An aspartate on one of the target's helices is the hub of this site: the starting nanobody meets it with hydrogen bonds, a salt bridge and a packed isoleucine. The target is a bacterial protein annotated as the chaperone Hsp90. All structures here are models, so read every effect on binding as a prediction, not a measurement.

Target sequence: MDTKLLVEKTRELMASQTCCAEAKEAAQRFLDAVGTAAEKEETEKYLAELEEDIVTVDGLISFARSDAGKAHFGEETAAGIAAHGEEIKAAGAKYCDCPACAIVAEILGK

Starting nanobody: QVQLVESGGGLVQAGGSLRLSCAASGSTSGIIGYGWYRQAPGKQRELVAAILGIHAATYADSVKGRFTLSRDNAKNTVYLQMNSLKPEDTAVYYCNVFDGREYWGQGTQVTVSS

Modelled complex:
Amino acid sequence: MDTKLLVEKTRELMASQTCCAEAKEAAQRFLDAVGTAAEKEETEKYLAELEEDIVTVDGLISFARSDAGKAHFGEETAAGIAAHGEEIKAAGAKYCDCPACAIVAEILGK
Amino acid sequence: QVQLVESGGGLVQAGGSLRLSCAASGSTSGIIGYGWYRQAPGKQRELVAAILGIHAATYADSVKGRFTLSRDNAKNTVYLQMNSLKPEDTAVYYCNVFDGREYWGQGTQVTVSS
């Protein structure tokens, strides 16, 4: 992915309601480094952060069914998320399809 | 197996700040979620803050704007920055991580005096 497209997708990620603060911070450092001597290093750090943060469909399902996931989403919502995860997994998805995860998968070429 | 070591609890006056740490060790490569829970005497354990991968952190309403969950993936450590502490925040705080199973720390006492 060329730098211009990566910048564009990164701004979309940062605007996403589901994106965590750490990913937004890494994204902002990457954007600030574009066109500077730090660009290569900050790009590598940013992509590494995204690789650590992307959620697999299996991870989503197992979390939504755990006590932690039920506390996080509420029991009814967690059950809906687990059912949705199974649905997209059966359709061939490997990653969570929320707005943030979808953009991250595109950036990482997944 | 994952082992958790919590630190940073203690006694603080109302309006003060504390930073809790939870370092994970062992088979940590599969961890996708981190959380902080608390339990006050005579109450049920409640979620304080949690994060799953890329997803935005979730906070209990009672701590929004005062507490910040952060993580350092390189150190397998999650933090809870607690600002503007109130006596109502007095509890044992537990770290929780998720890798397909849930793991719990031993708990660290936070006491906020008036």

Residues are numbered sequentially along each chain, without an antibody numbering scheme. The aspartate is the target's Asp53, and the nanobody's CDR2 lies between it and the cysteine-bearing loops nearby. CDR3 covers a second patch, around the target's Phe63 and Ala68. Each round changes the parent sequence, the best design so far.

## Round 1: CDR2 tyrosines

I51Y + A56Y is predicted to destabilize the complex severely. The binder's Ile51 only grazes target Cys20 and Glu22, while its Ala56 makes a backbone hydrogen bond with target Thr18. The variant has no reliable pose, perhaps because the rings lack room.

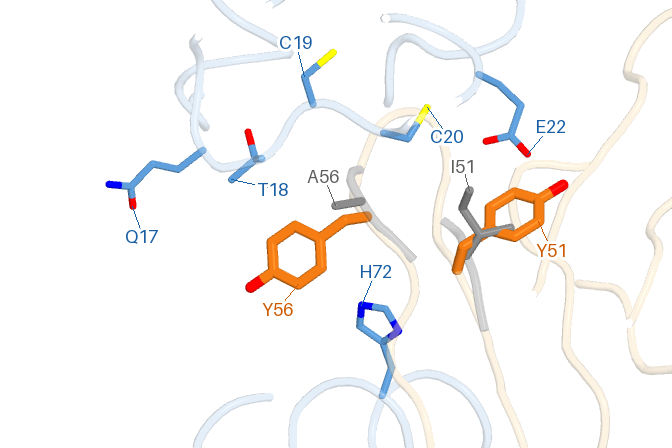
A56Y + I51Y near target Thr18, Cys20 and Glu22, with old side chains gray, new ones orange and target residues blue. In every panel, a dashed line is a polar contact in that particular model; some don't hold up in repeat predictions, and the text doesn't count them.

## Round 2: Shifting charges

T58R + E102T gives a far better predicted binder. In CDR2, Thr58 hydrogen-bonds to target His72; arginine bonds to that residue's backbone and packs against target His72 and Phe73. In CDR3, threonine keeps the packing on target Asp67 and Ala68 while removing a negative charge beside the aspartate. Added packing and reduced repulsion could both help, and both changes enter the parent sequence.

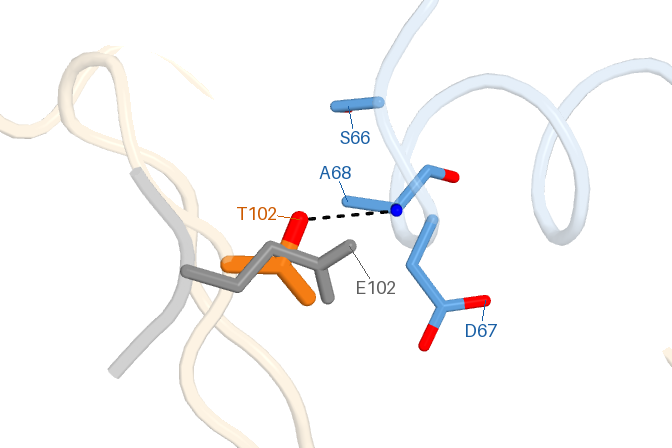
E102T beside target Ser66, Asp67 and Ala68.

## Round 3: Three neighbors in CDR2

I51N + L52F + G53N makes a much poorer predicted binder. Asn51 loses Ile51's packing on target Cys20, Phe52 adds target Leu60, and Asn53 bonds to the backbone of target Glu52 and Asp53. Meanwhile the binder's Ile54 loses target Cys19 and Ala23, suggesting that the loop shifts.

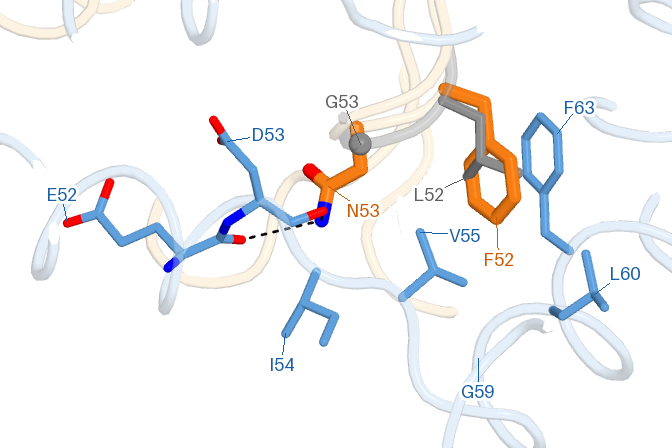
L52F + G53N near target Asp53, Val55, Leu60 and Phe63.

## Round 4: Histidine at 52

L52H alone is predicted to destabilize the complex sharply. Histidine touches target Val55 and Phe63 just as leucine does, though the binder's Ile32 loses target Gly59. A polar ring probably suits this greasy surface less well.

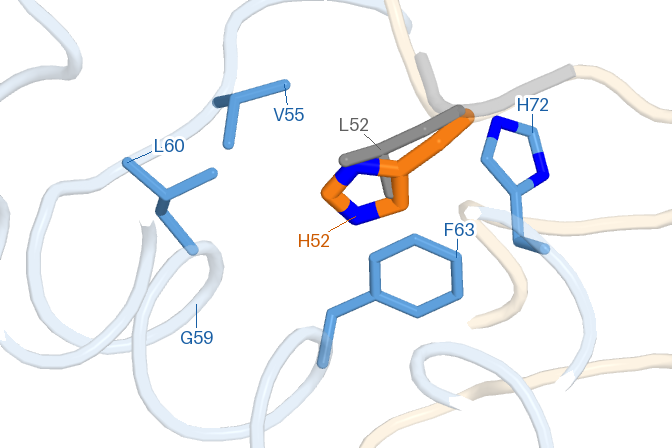
L52H near target Val55 and Phe63.

## Round 5: Proline, threonine, aspartate

With A56P + R58T + T102D, the design is a far poorer predicted binder. Proline lacks a backbone NH, and position 56 loses its hydrogen bond to target Thr18. Thr58 gives up target Phe73. Asp102 gains hydrogen bonds but returns a negative charge to the vicinity of target Asp67. Any of these could contribute.

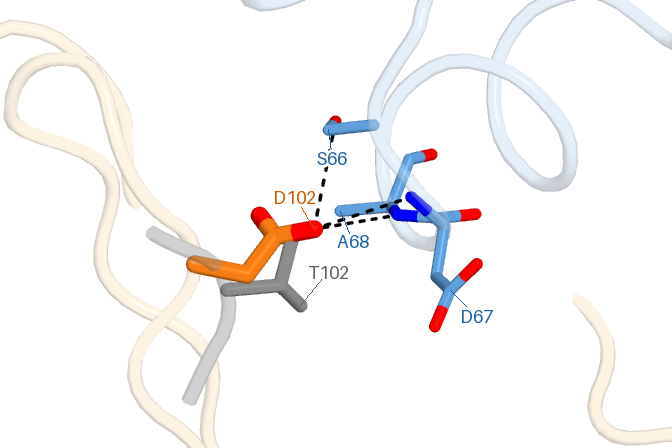
T102D beside target Ser66, Asp67 and Ala68.

## Round 6: Methionine and alanine

L52M + G53A is predicted to destabilize the complex greatly, and no dependable pose emerges. In the parent sequence, Leu52 rests on target Val55 and Phe63, and Gly53 skims target Asp53. Even a methyl group may crowd that turn, but the methionine could equally be responsible.

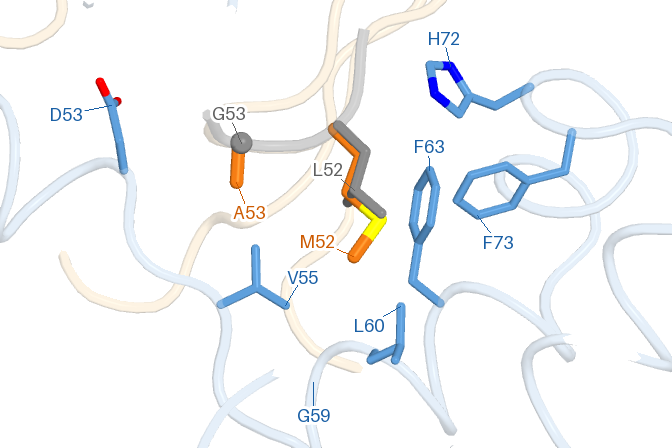
L52M + G53A near target Asp53, Val55 and Phe63.

## Round 7: CDR1 and CDR3

I32S + T102H yields a much poorer predicted binder. The changes replace Ile32, which covers target Gly59, and Thr102, which bonds to the backbone of target Ala68. The pose becomes too uncertain to say what the replacements touch.

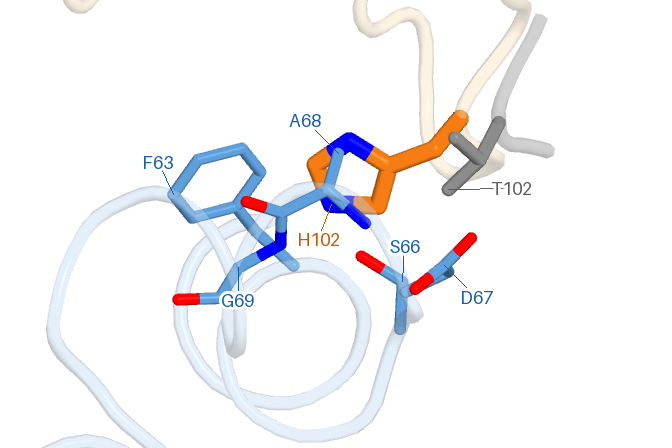
T102H, laid onto the earlier design's pose, near target Ser66, Asp67 and Ala68.

## Round 8: Alanine, phenylalanine, glutamate

A large destabilization is predicted for I54A + H55F + T102E, with no trustworthy pose. The binder's Ile54 nestles among target Cys19, Ala23, Ala100, Cys101 and Val104, a pocket alanine is unlikely to fill. Its neighbor His55, on target Val55, is also replaced, and Glu102 restores the charge removed earlier.

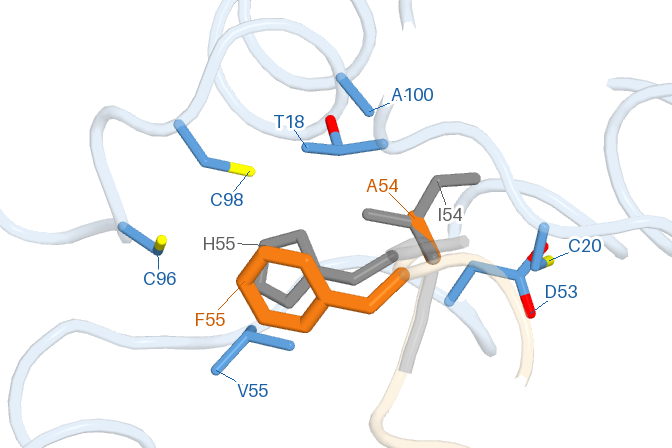
I54A + H55F near target Asp53, Val55, Cys98 and Ala100.

## Round 9: Leucine at 54

I54L is predicted to stabilize the complex. Leucine keeps the backbone hydrogen bonds to target Cys20 and Asp53 and the packing on Ala100, Cys101 and Val104, but drops Cys19 and Ala23. Elsewhere, the binder's Arg45 gains a salt bridge to target Asp67, while its Arg71 loses one to Glu49. These trades don't clearly explain the gain. Leu54 joins the parent sequence.

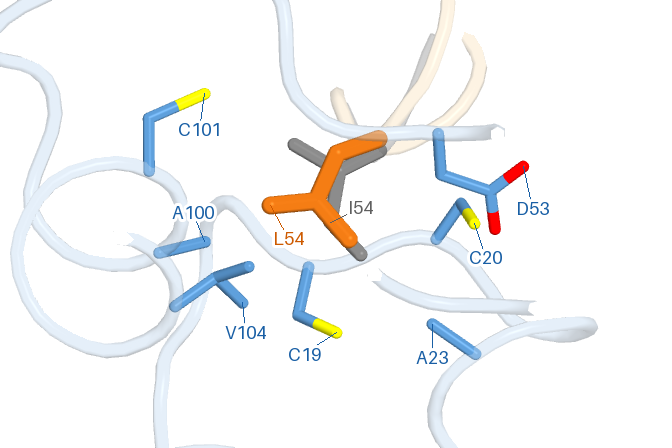
I54L among target Cys20, Asp53, Ala100, Cys101 and Val104.

## Round 10: Positions 54 to 56

L54I + H55M + A56P is a far poorer predicted binder, without a credible pose. It reverses the leucine gain, replaces the histidine on target Val55, and again puts proline where the backbone bonds to target Thr18.

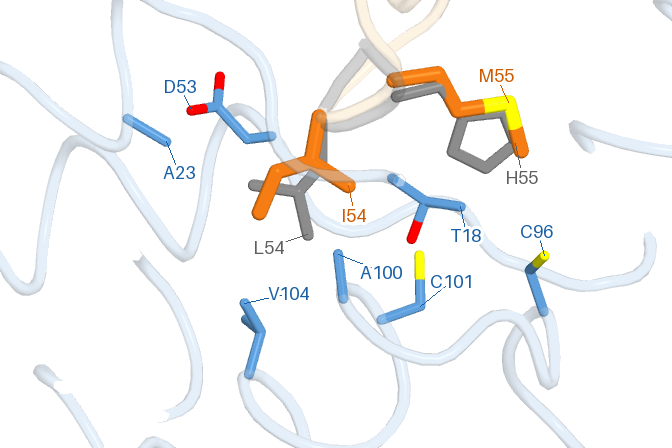
L54I + H55M near target Asp53, Ala100, Cys101 and Val104.

## Round 11: A change in each CDR

I32L + A56Y + T102I is predicted to destabilize the complex heavily. The originals touch target Gly59, Thr18 and Ala68, respectively; the replacements cannot be placed reliably. Tyr56 is a suspect, as in round 1, but again it does not come alone.

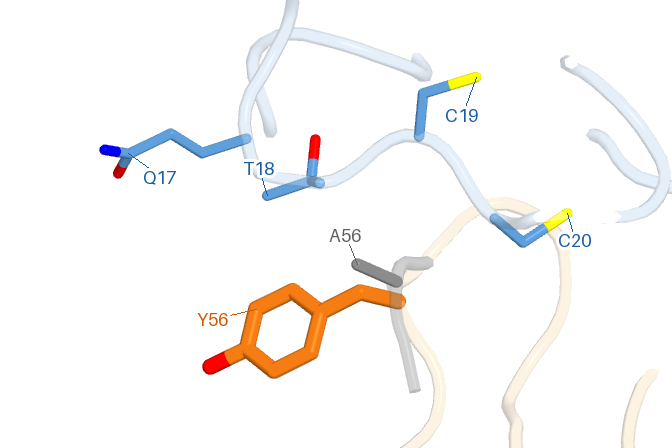
A56Y beside target Gln17, Thr18, Cys19 and Cys20.

## Round 12: Phenylalanine at 55

H55F by itself produces a much poorer predicted binder. Histidine packs only on target Val55, whereas phenylalanine also reaches Leu60, Cys96, Cys98 and Cys101. However, the binder's Tyr37 lets go of target His72, and its Arg45 salt bridge disappears. The local gain may come at the framework's expense.

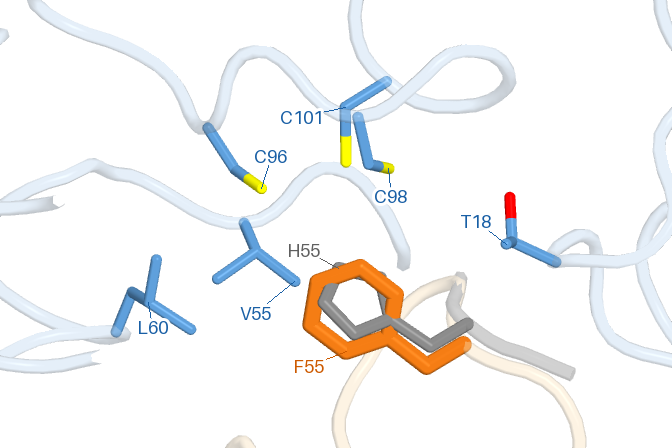
H55F among target Val55, Leu60, Cys96, Cys98 and Cys101.

## Round 13: Tyrosine and lysine

For I51Y + L54K, the prediction is a greatly destabilized complex with no settled pose. Tyrosine adds bulk where Ile51 only brushes the target. Lysine brings a charge to Leu54's largely nonpolar pocket, a cost that nearby target Asp53 may not offset.

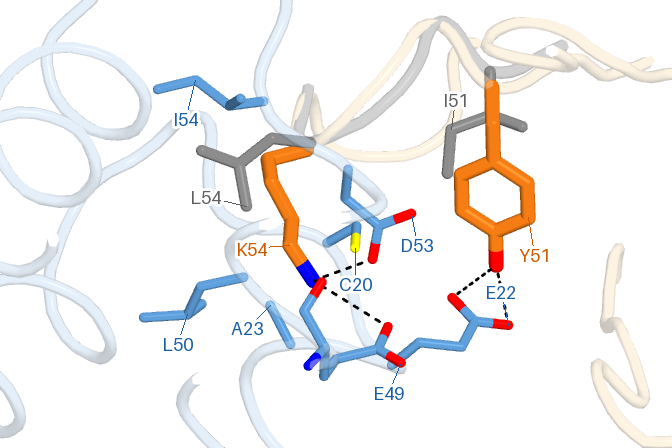
L54K + I51Y near target Cys20, Glu22, Ala23 and Asp53.

## Round 14: Asparagine at 53

G53N on its own is predicted to destabilize the complex markedly. Where glycine hardly makes contact, asparagine packs on target Asp53 and bonds to its backbone. Yet the binder's Tyr37 and Arg45 lose their holds on target His72 and Asp67. Every replacement of this glycine has fared badly, so the turn may need its small size or flexibility.

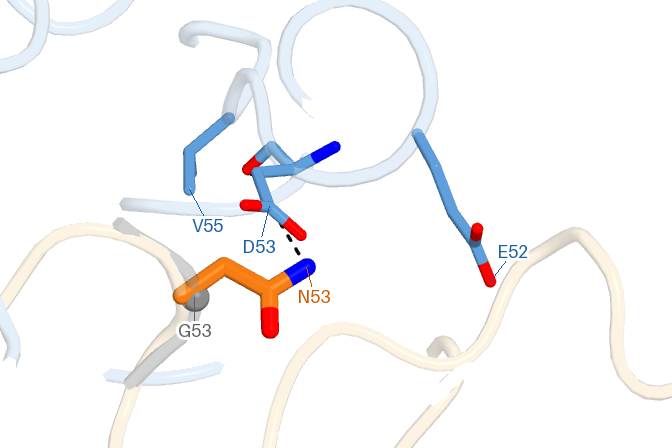
G53N beside target Glu52, Asp53 and Val55.

## Round 15: Two rings and a glutamate

G33W + H55F + R101E gives a better predicted binder. Gly33 in CDR1 has no steady contact, but tryptophan packs on target Phe63, Ala68 and His72 and hydrogen-bonds to the histidine, which the binder's Tyr37 releases. Phe55 adds target Cys98 to Val55, and position 101 makes no lasting contact either way.

Since H55F alone was unfavorable, Trp33 is the likeliest source of the gain, though it is never tested separately. All three changes enter the parent sequence.

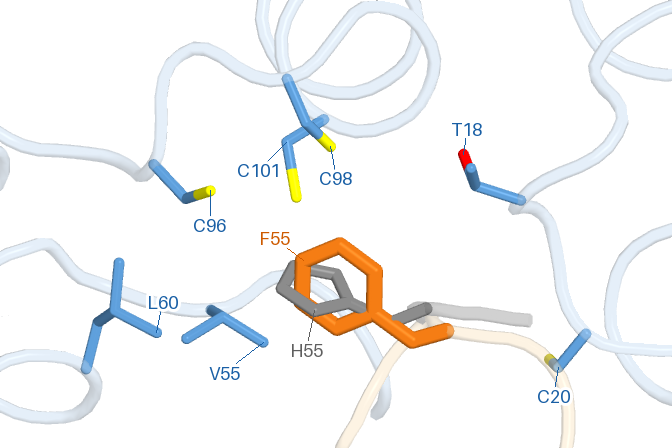
H55F near target Val55 and Cys98.

## Round 16: Leucine in CDR3

F98L is predicted to destabilize the complex drastically. The binder's Phe98 lies across target Ser62, Phe63 and Ser66, and with leucine the pose is no longer reliable. This helical surface seems to need the broad, flat ring.

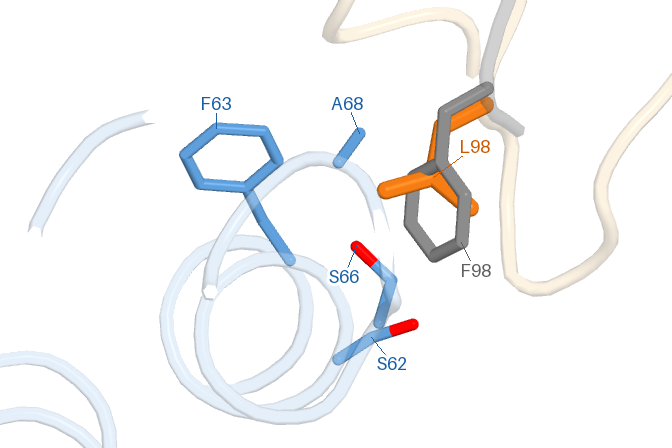
F98L beside target Ser62, Phe63, Ser66 and Ala68.

## Round 17: Valine and serine

L54V + A56S is a poorer predicted binder. Both positions keep their backbone hydrogen bonds, and serine adds bonds to the backbone of target Gln17, Thr18 and Cys19. The shorter valine, though, loses target Cys19, Cys101 and Val104, which probably outweighs them.

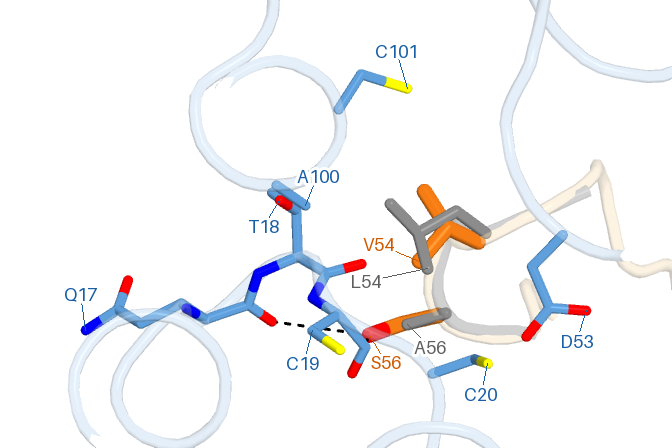
L54V + A56S near target Thr18, Cys19, Asp53 and Cys101.

## What the target wants

The best design comes from round 15 and carries G33W + I54L + H55F + T58R + R101E + E102T. It is a far better predicted binder than the start, with a confidently modeled interface.

Final nanobody: QVQLVESGGGLVQAGGSLRLSCAASGSTSGIIWYGWYRQAPGKQRELVAAILGLFAARYADSVKGRFTLSRDNAKNTVYLQMNSLKPEDTAVYYCNVFDGETYWGQGTQVTVSS

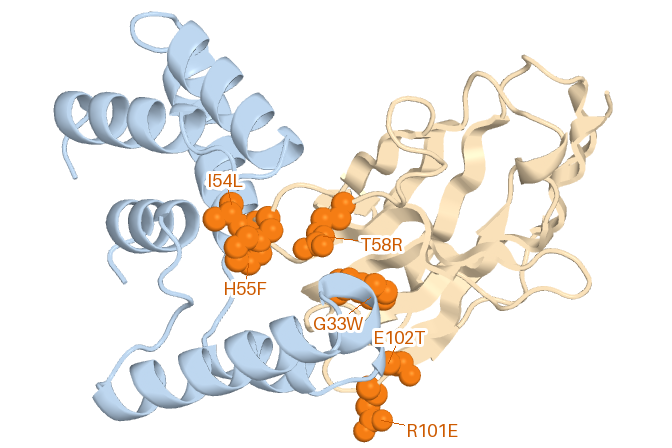
The final complex, with the target pale blue, the binder pale orange and side chains that differ from the start as orange spheres.

The predictions favor a CDR2 with leucine at 54, filling the pocket by target Ala100, Cys101 and Val104 while its backbone bonds to Cys20 and Asp53. Around it, they favor nonpolar Leu52, glycine at 53 and a small Ala56 bonded to target Thr18. The framework's Arg71 and Asn73 supply polar partners for target Glu49 and Asp53.

Around target Phe63 and His72, the models favor broad rings and long side chains: Phe98 and, with less direct evidence, Trp33 and Arg58. Phe55 succeeds only alongside Trp33 and Glu101.

Designs fare worse with a short or charged residue at 54, proline or tyrosine at 56, or an acid at 102 near target Asp67, though all of these come with other changes. Extra local contacts are no guarantee of better predicted binding, especially when others are lost across the interface.